Nanobody substitutions against an ORF6C domain-containing protein

An arginine on a target strand, hydrogen-bonded by the backbone of the nanobody's CDR3 loop, is the landmark of this site. The target is an ORF6C domain-containing protein from Bacillales, possibly one domain of it.

Target sequence: MNTLKVISHEGQFVTESRDVAEMVDQQHKELLRTIRGYTGILTSAGLRSSDFFIPYTYQDAKKEIRPSFLLSRRGCDMVANKMIGQKGVLFTAAYVTRFEEMEKALNAPKLLSPSEQLKASMRLSLETSGDVEVLKGDVAELKEKVENQITLDHGEQRRLQRGIASRVYEVEKDVEIRKRLFSELHREIKDRFAVTSYKDVKRQDLQSAIRYVEAWIPKQK

Starting nanobody: QVQLVESGGGLVQAGGSLRLSCAASGFISSDDYLAWFRRAPGKEREFVAYIVISNGSIEYTDSVKGRFTISRDHAKNTVSLQMNSLRPEDTAVYYCAKLHSSDSDGGTYWGQGTRVTVSA

This is the structural model for those sequences.
Amino acid sequence: MNTLKVISHEGQFVTESRDVAEMVDQQHKELLRTIRGYTGILTSAGLRSSDFFIPYTYQDAKKEIRPSFLLSRRGCDMVANKMIGQKGVLFTAAYVTRFEEMEKALNAPKLLSPSEQLKASMRLSLETSGDVEVLKGDVAELKEKVENQITLDHGEQRRLQRGIASRVYEVEKDVEIRKRLFSELHREIKDRFAVTSYKDVKRQDLQSAIRYVEAWIPKQK
Amino acid sequence: QVQLVESGGGLVQAGGSLRLSCAASGFISSDDYLAWFRRAPGKEREFVAYIVISNGSIEYTDSVKGRFTISRDHAKNTVSLQMNSLRPEDTAVYYCAKLHSSDSDGGTYWGQGTRVTVSA
């Protein structure tokens, strides 16, 4: 989870659309199309679109000028509200945290002695460390939940399939009996891993499925 | 290649109006933007307005909203900037540009610029 860059632009905290696109794993040009749709709706409704999205440009590595937007917190809220799933949750956590940090820094006391400033910094660091640990825990938990839904890719499916075939051929040479054993083993995999197809086995369960197959013993006959 | 030629600049009193025009030649894709930028004396070039080719979406920088209007003539492949209620702060060299949102699919093209001077 990378920290979202939030900067001050003409007295307003904003984040740049390229940073948002990277964080949500979306092509920047697609995010630009989305934001332009929102600015069109806001304008048609008589609202100030610049309260959400400020038209901007950047210079790329080839020194070409490209369009972008600066997003205020309201702009981030609007983009996040239209996102579904983990990407939306993580993006929301990132920009809320960062905008609040920038606002707190703006309101910090200015006239502390060096000793008082050190004490304040140490206390803030301890409080922030606690909040960061909680957020890290929440993010790790969310990441694990999403990874637990990832099923086998094509290579992993082939590996499991080859394991099934290898085991059935190892335990039986008769072609007609093998047909039954394939059905039996596939059924046991589906039942044990609570799936409707061996292809739906979760990636985290692959090793368990392979070990089960390697140790599998058919019912009599 | 894309070539852009601006015209319509000149001297005008504050409160007056000017219309800038930009003739674009060469290939323009649906993902391109036709834009106006300006550079005031001693300052860096800044965005003024653009229009998106694919759907006609328009954006302006805040300082010109309500005073400037960008438009495009599809048949002549030109983009115009109607500038009303001009202020001395609008004094600049105005540049027409063609932008592309993806750095992998194309470059930026610039005109040579047209000077606008707004006297007090």

All structures and binding outcomes here are computed predictions, with no measurements behind them. Numbering is sequential along each chain and follows no antibody scheme. Each mutant is made from and compared with the reference, the best design so far. Substitutions are always in the binder.

1. Q: What does Val52Asn in CDR2 do? A: It ranks lower, and the starting design remains the reference. Val52 rests against target Arg36, whereas the mutant cannot be placed reliably on the target. A nonpolar side chain may suit the arginine's hydrocarbon stem better than an amide does.

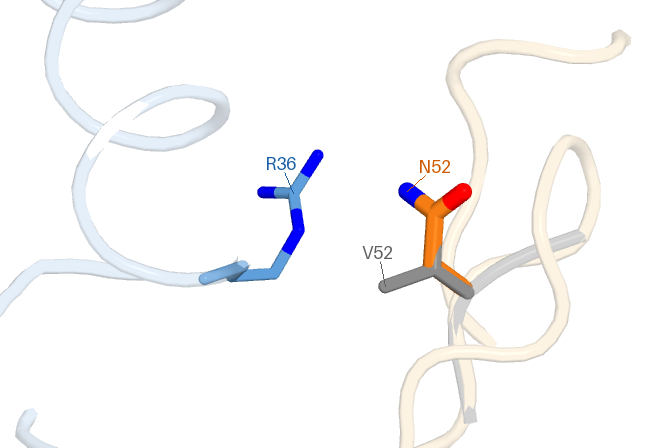
Val52Asn is overlaid on the reference pose near target Arg36, with the old side chain gray, the new one orange and target residues blue. Here and below, any dashes link polar atoms that lie close in one sampled model; the description keeps to bonds found in a majority of the models.

2. Q: How does Ser102Asp in CDR3 fare? A: Predicted affinity increases, and this mutant becomes the reference. Asp102 keeps the backbone hydrogen bond to target Arg66 and adds a salt bridge to Lys29 on a target helix. Binder Asp103 also no longer sits close to the like charge of target Asp60. Better charge pairing probably explains the gain.

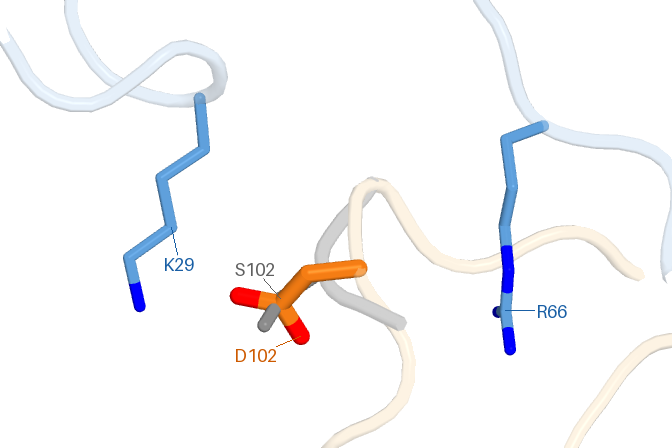
Ser102Asp is shown with target Lys29 and Arg66.

3. Q: What follows from Asp102Trp? A: The mutant ranks far lower, so Asp102 stays. No dependable binding pose emerges. Tryptophan cannot form aspartate's salt bridge to target Lys29, and its bulk may disturb the loop's backbone bond to target Arg66.

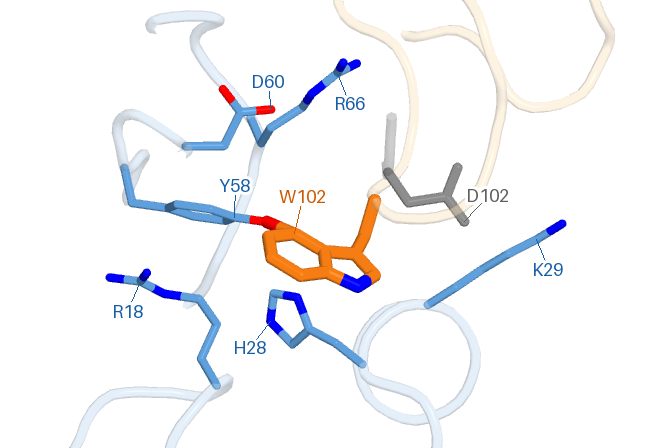
Asp102Trp is shown among target residues including Lys29, Tyr58, Asp60 and Arg66.

4. Q: How does Glu59His + Asp103Arg compare? A: The pair is computed to be highly unfavorable and is dropped. In the reference, Glu59 of CDR2 hydrogen-bonds to target Thr39 and lies against Pro55 and Phe69, while Asp103 of CDR3 only grazes target Asp60 and Arg66. The mutant has no trustworthy pose. Glu59 has more contacts to lose, but the blame cannot be assigned to either substitution.

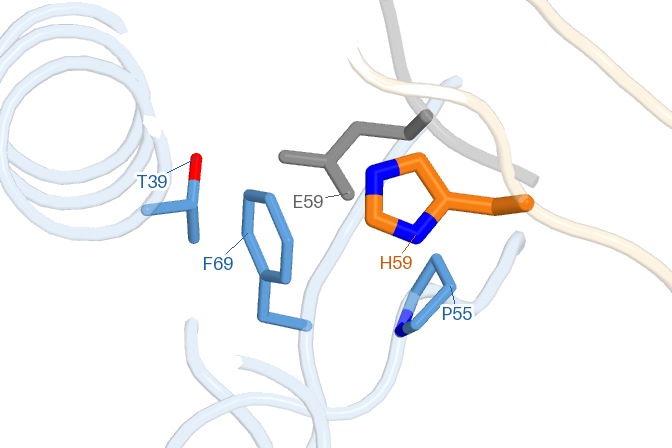
Glu59His is shown with target Thr39, Pro55 and Phe69.

5. Q: What is the effect of Tyr50Met + Thr108Tyr? A: It is predicted to weaken binding greatly, and the reference stands. Tyr50 of CDR2 only brushes target Arg36 and Phe69, but Thr108 of CDR3 hydrogen-bonds through its backbone to target Glu64 and through its hydroxyl to the backbone of Ile65. The mutant's placement is uncertain. A large ring may fit poorly against this strand, although Met50 could also contribute.

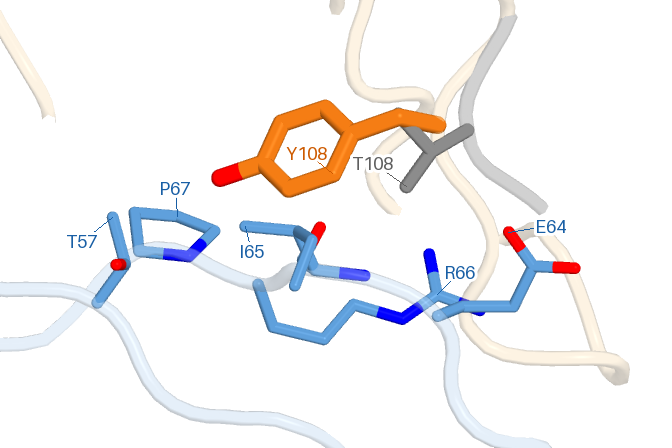
Thr108Tyr is overlaid on the reference pose near target Glu64, Ile65 and Arg66.

6. Q: Where does Tyr50Gln + Asp103Glu rank? A: It ranks lower and is not kept. Both original residues touch the target lightly. Gln50 now skims target Pro55, Tyr56 and Thr57, while the longer Glu103 hydrogen-bonds to target Tyr58 and lies against Tyr58, Arg66 and the like-charged Asp60. The binder shifts, so that its Asp31 gains a salt bridge to target Arg36 and its Val52 moves from Arg36 to Pro55. Hydrogen bonds from binder Tyr33 to target Arg36 and from binder Glu59 to target Thr39 disappear, which may outweigh the gains.

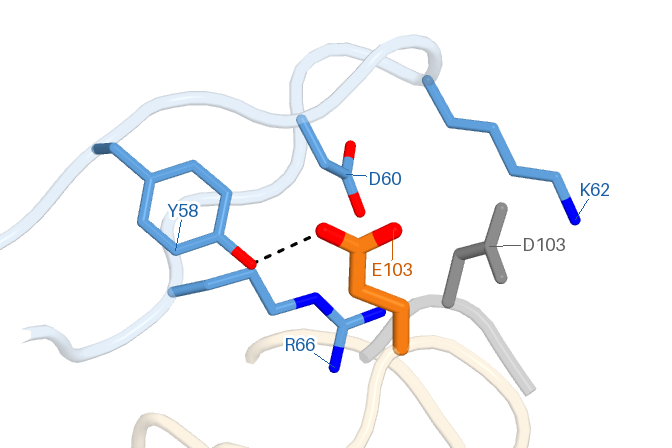
Asp103Glu is shown with target Tyr58, Asp60, Lys62 and Arg66.

7. Q: What happens with Asp102Lys? A: Predicted affinity decreases sharply, and Asp102 is retained. The mutant yields no convincing pose. A positive side chain replaces the salt-bridge partner of target Lys29, so repulsion is a likely cause. Taken with serine and tryptophan, this suggests that the position prefers a small acid.

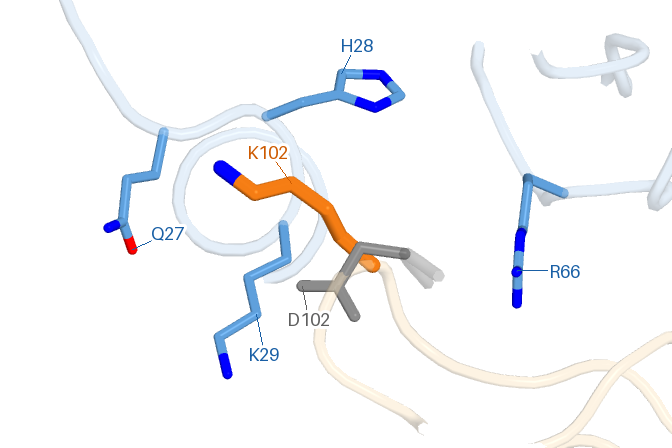
Asp102Lys is shown with target Gln27, His28, Lys29 and Arg66.

8. Q: How does Ser101Asp in CDR3 fare? A: It is computed to be favorable and joins the reference. Both side chains lie against target Lys29, and binder Asp31 loses its salt bridge to target Arg33. An acid near a lysine is plausible chemistry, but no new salt bridge appears, and the contacts leave the gain unexplained.

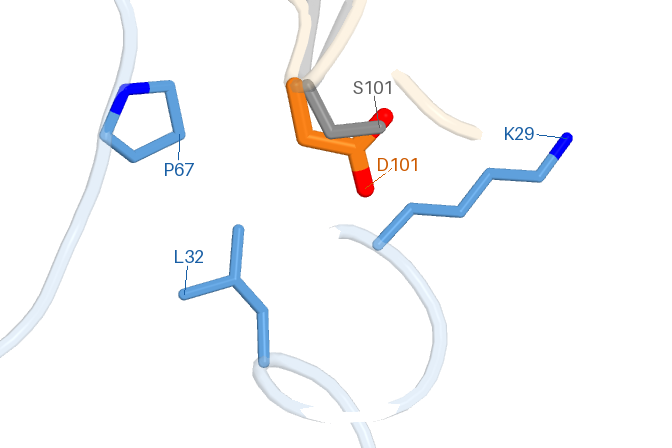
Ser101Asp is shown with target Lys29, Leu32 and Pro67.

9. Q: What does Thr108Met do? A: This mutant ranks far lower, so Thr108 stays. Methionine keeps the backbone hydrogen bond to target Glu64 and rests against Glu64 and Ile65. However, threonine's side-chain hydrogen bonds to Glu64 and the Ile65 backbone are gone, and the binder moves. The hydroxyl probably positions CDR3 on the strand in a way that nonpolar contact cannot.

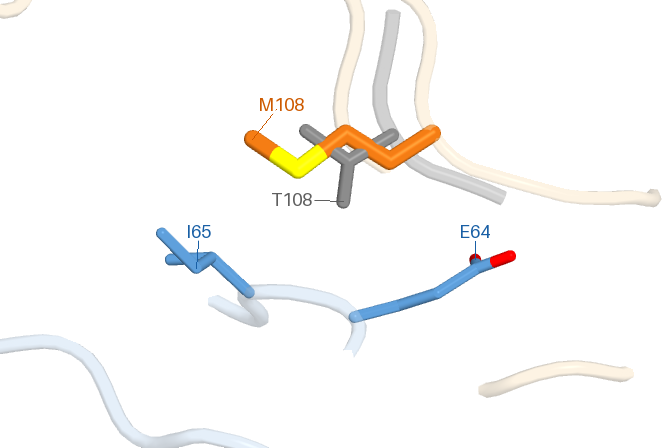
Thr108Met is shown with target Glu64 and Ile65.

10. Q: What follows from Gly107Arg in CDR3? A: Predicted affinity is about unchanged, and the reference keeps glycine. Gly107 hardly meets target Glu64 and Arg66, whereas arginine settles against Glu64 without a salt bridge. Losses elsewhere may offset this: binder Ser57 leaves target Arg36, binder Asp101 leaves target Lys29, and binder Asp102 loses its backbone bond to target Arg66.

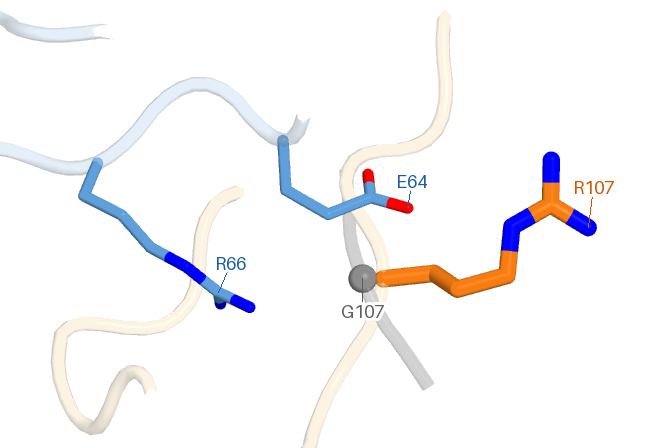
Gly107Arg is shown with target Glu64 and Arg66.

11. Q: How does Asp101Tyr compare? A: It is predicted to weaken binding greatly and is dropped. Tyrosine keeps the contact with target Lys29 and even adds a hydrogen bond to it. Yet the binder's framework residues Phe37 and Phe47 lose their contacts with target Thr57 and Pro55, respectively, and binder Glu59 no longer presses against target Thr39. Accommodating the ring may loosen the wider interface.

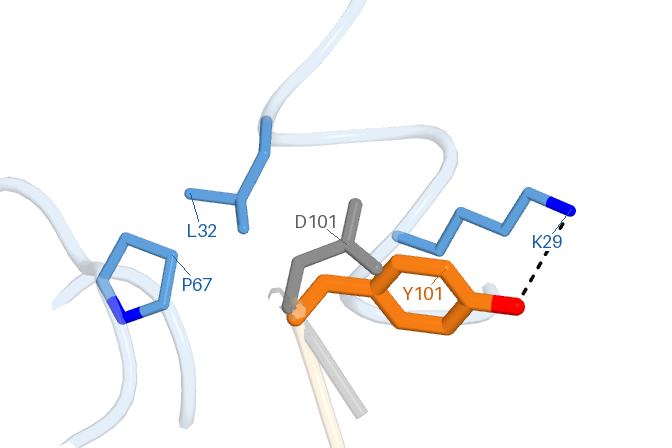
Asp101Tyr is shown with target Lys29, Leu32 and Pro67.

12. Q: Where does Asp101Leu rank? A: It ranks lower, leaving Asp101 in place. Leucine touches target Leu32 as well as Lys29, and binder Asp31 regains its salt bridge to target Arg33. Meanwhile, binder Tyr50 and Ser57 lose their packing against target Arg36, as does binder Glu59 against target Thr39. As with tyrosine, a local gain seems to cost contacts elsewhere.

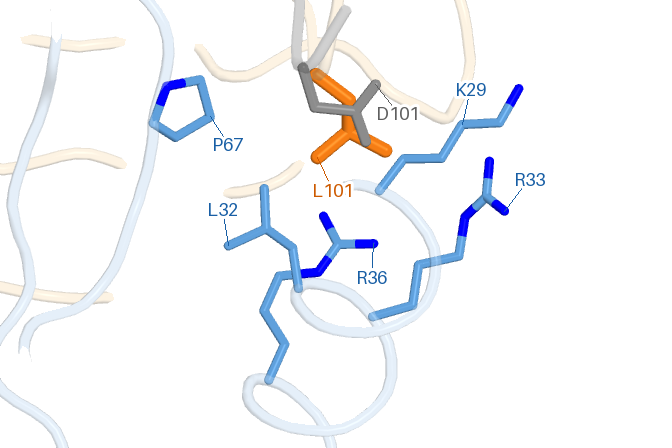
Asp101Leu is shown with target Lys29, Leu32, Arg33, Arg36 and Pro67.

13. Q: What is the effect of Asn55Asp + Asp103Glu? A: The pair is predicted to strengthen binding, and both substitutions enter the reference. Asn55 in CDR2 has no stable target contact, but Asp55 forms a salt bridge to target Arg36. Asp103 only grazes target Lys62 and Arg66, while Glu103 hydrogen-bonds to target Tyr58 and lies against Tyr58 and Asp60, despite the latter's like charge. Binder Asp102 also gains packing against target Lys29, and binder Tyr50 loses it against target Arg36. Neither substitution is tested alone, so the credit cannot be divided.

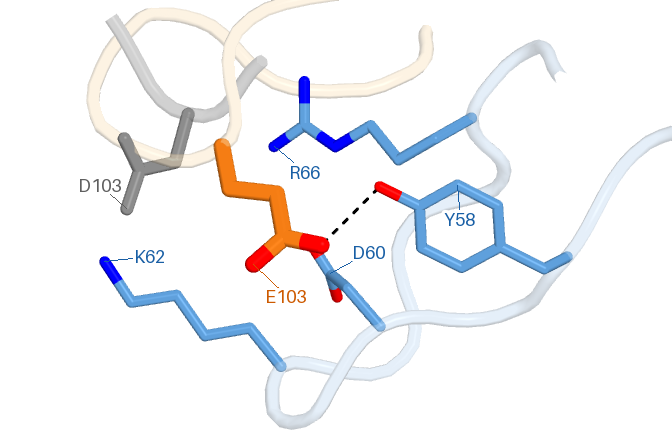
Asp103Glu is shown with target Tyr58, Asp60, Lys62 and Arg66.

14. Q: What happens with Asp101Asn? A: It ranks about level with the reference, which keeps Asp101. Aspartate touches target Lys29 and Pro67, and asparagine retains only Pro67. Given the results with serine, tyrosine and leucine, a polar group of this size and shape seems to matter more than its charge.

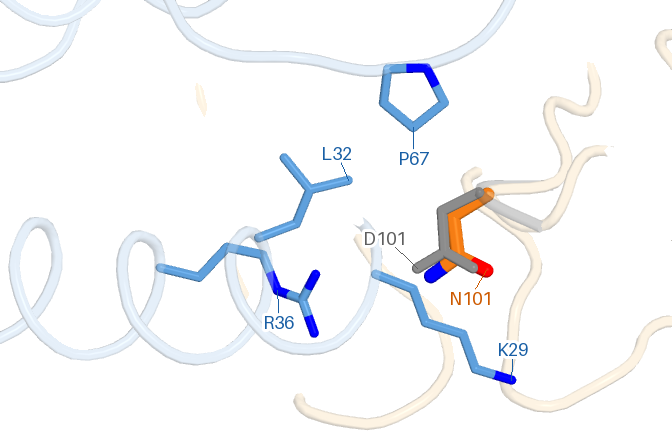
Asp101Asn is shown with target Lys29, Leu32, Arg36 and Pro67.

15. Q: How does Glu59Arg fare? A: Predicted affinity decreases, and Glu59 stays. Arginine preserves the hydrogen bond to target Thr39 and the packing against Thr39 and Pro55. It adds a hydrogen bond to the backbone of target Arg36 but loses contact with Phe69. That loss, or the positive charge near Arg36, may account for the decline.

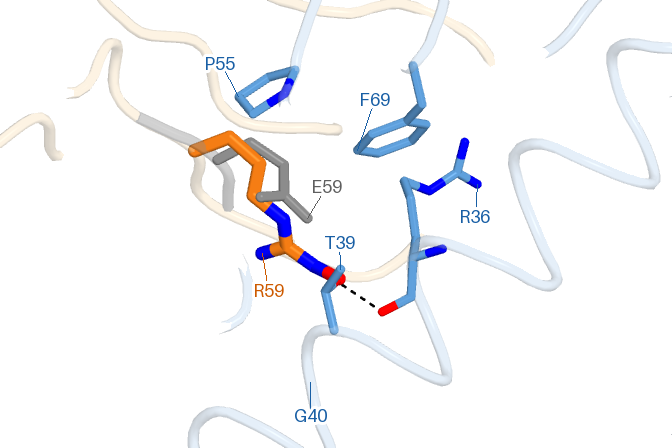
Glu59Arg is shown with target Arg36, Thr39, Gly40, Pro55 and Phe69.

The best design overall is mutant 13, which carries Asn55Asp + Ser101Asp + Ser102Asp + Asp103Glu. It ranks far higher than the start, and its interface is predicted with confidence.

Final nanobody: QVQLVESGGGLVQAGGSLRLSCAASGFISSDDYLAWFRRAPGKEREFVAYIVISDGSIEYTDSVKGRFTISRDHAKNTVSLQMNSLRPEDTAVYYCAKLHDDESDGGTYWGQGTRVTVSA

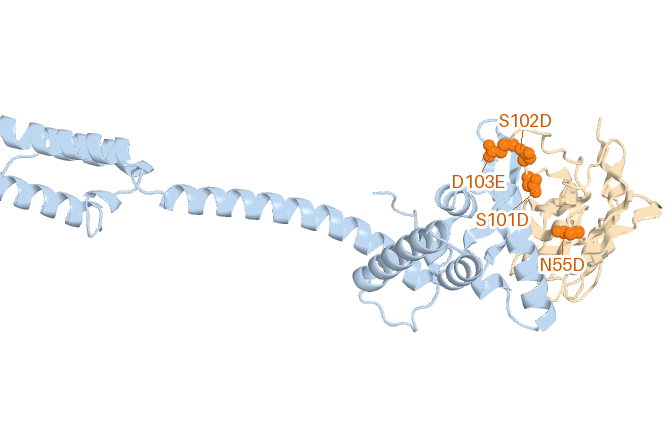
The whole final complex is shown with the target pale blue, the binder pale orange and the side chains that differ from the start as orange spheres.

The predictions favor a binder that presents acids to the target's basic helix residues: Asp102 to Lys29, and Asp55 to Arg36, the latter supported only together with Glu103 reaching target Tyr58. They also favor aspartate or asparagine at binder position 101, nonpolar Val52 against target Arg36, and Glu59 beside target Thr39 and Phe69. Along the target strand from Glu64 to Pro67, the modelled interface rests on the CDR3 backbone and the hydroxyl of binder Thr108. Binder Phe37, Phe47, Leu99 and Trp110 supply nonpolar contacts, though none is varied here.

The predictions disfavor bulk or positive charge at binder position 102, large hydrophobic side chains at 101 or 108, asparagine at 52 and arginine at 59. They also tend to disfavor an added local contact when it displaces established contacts across the interface.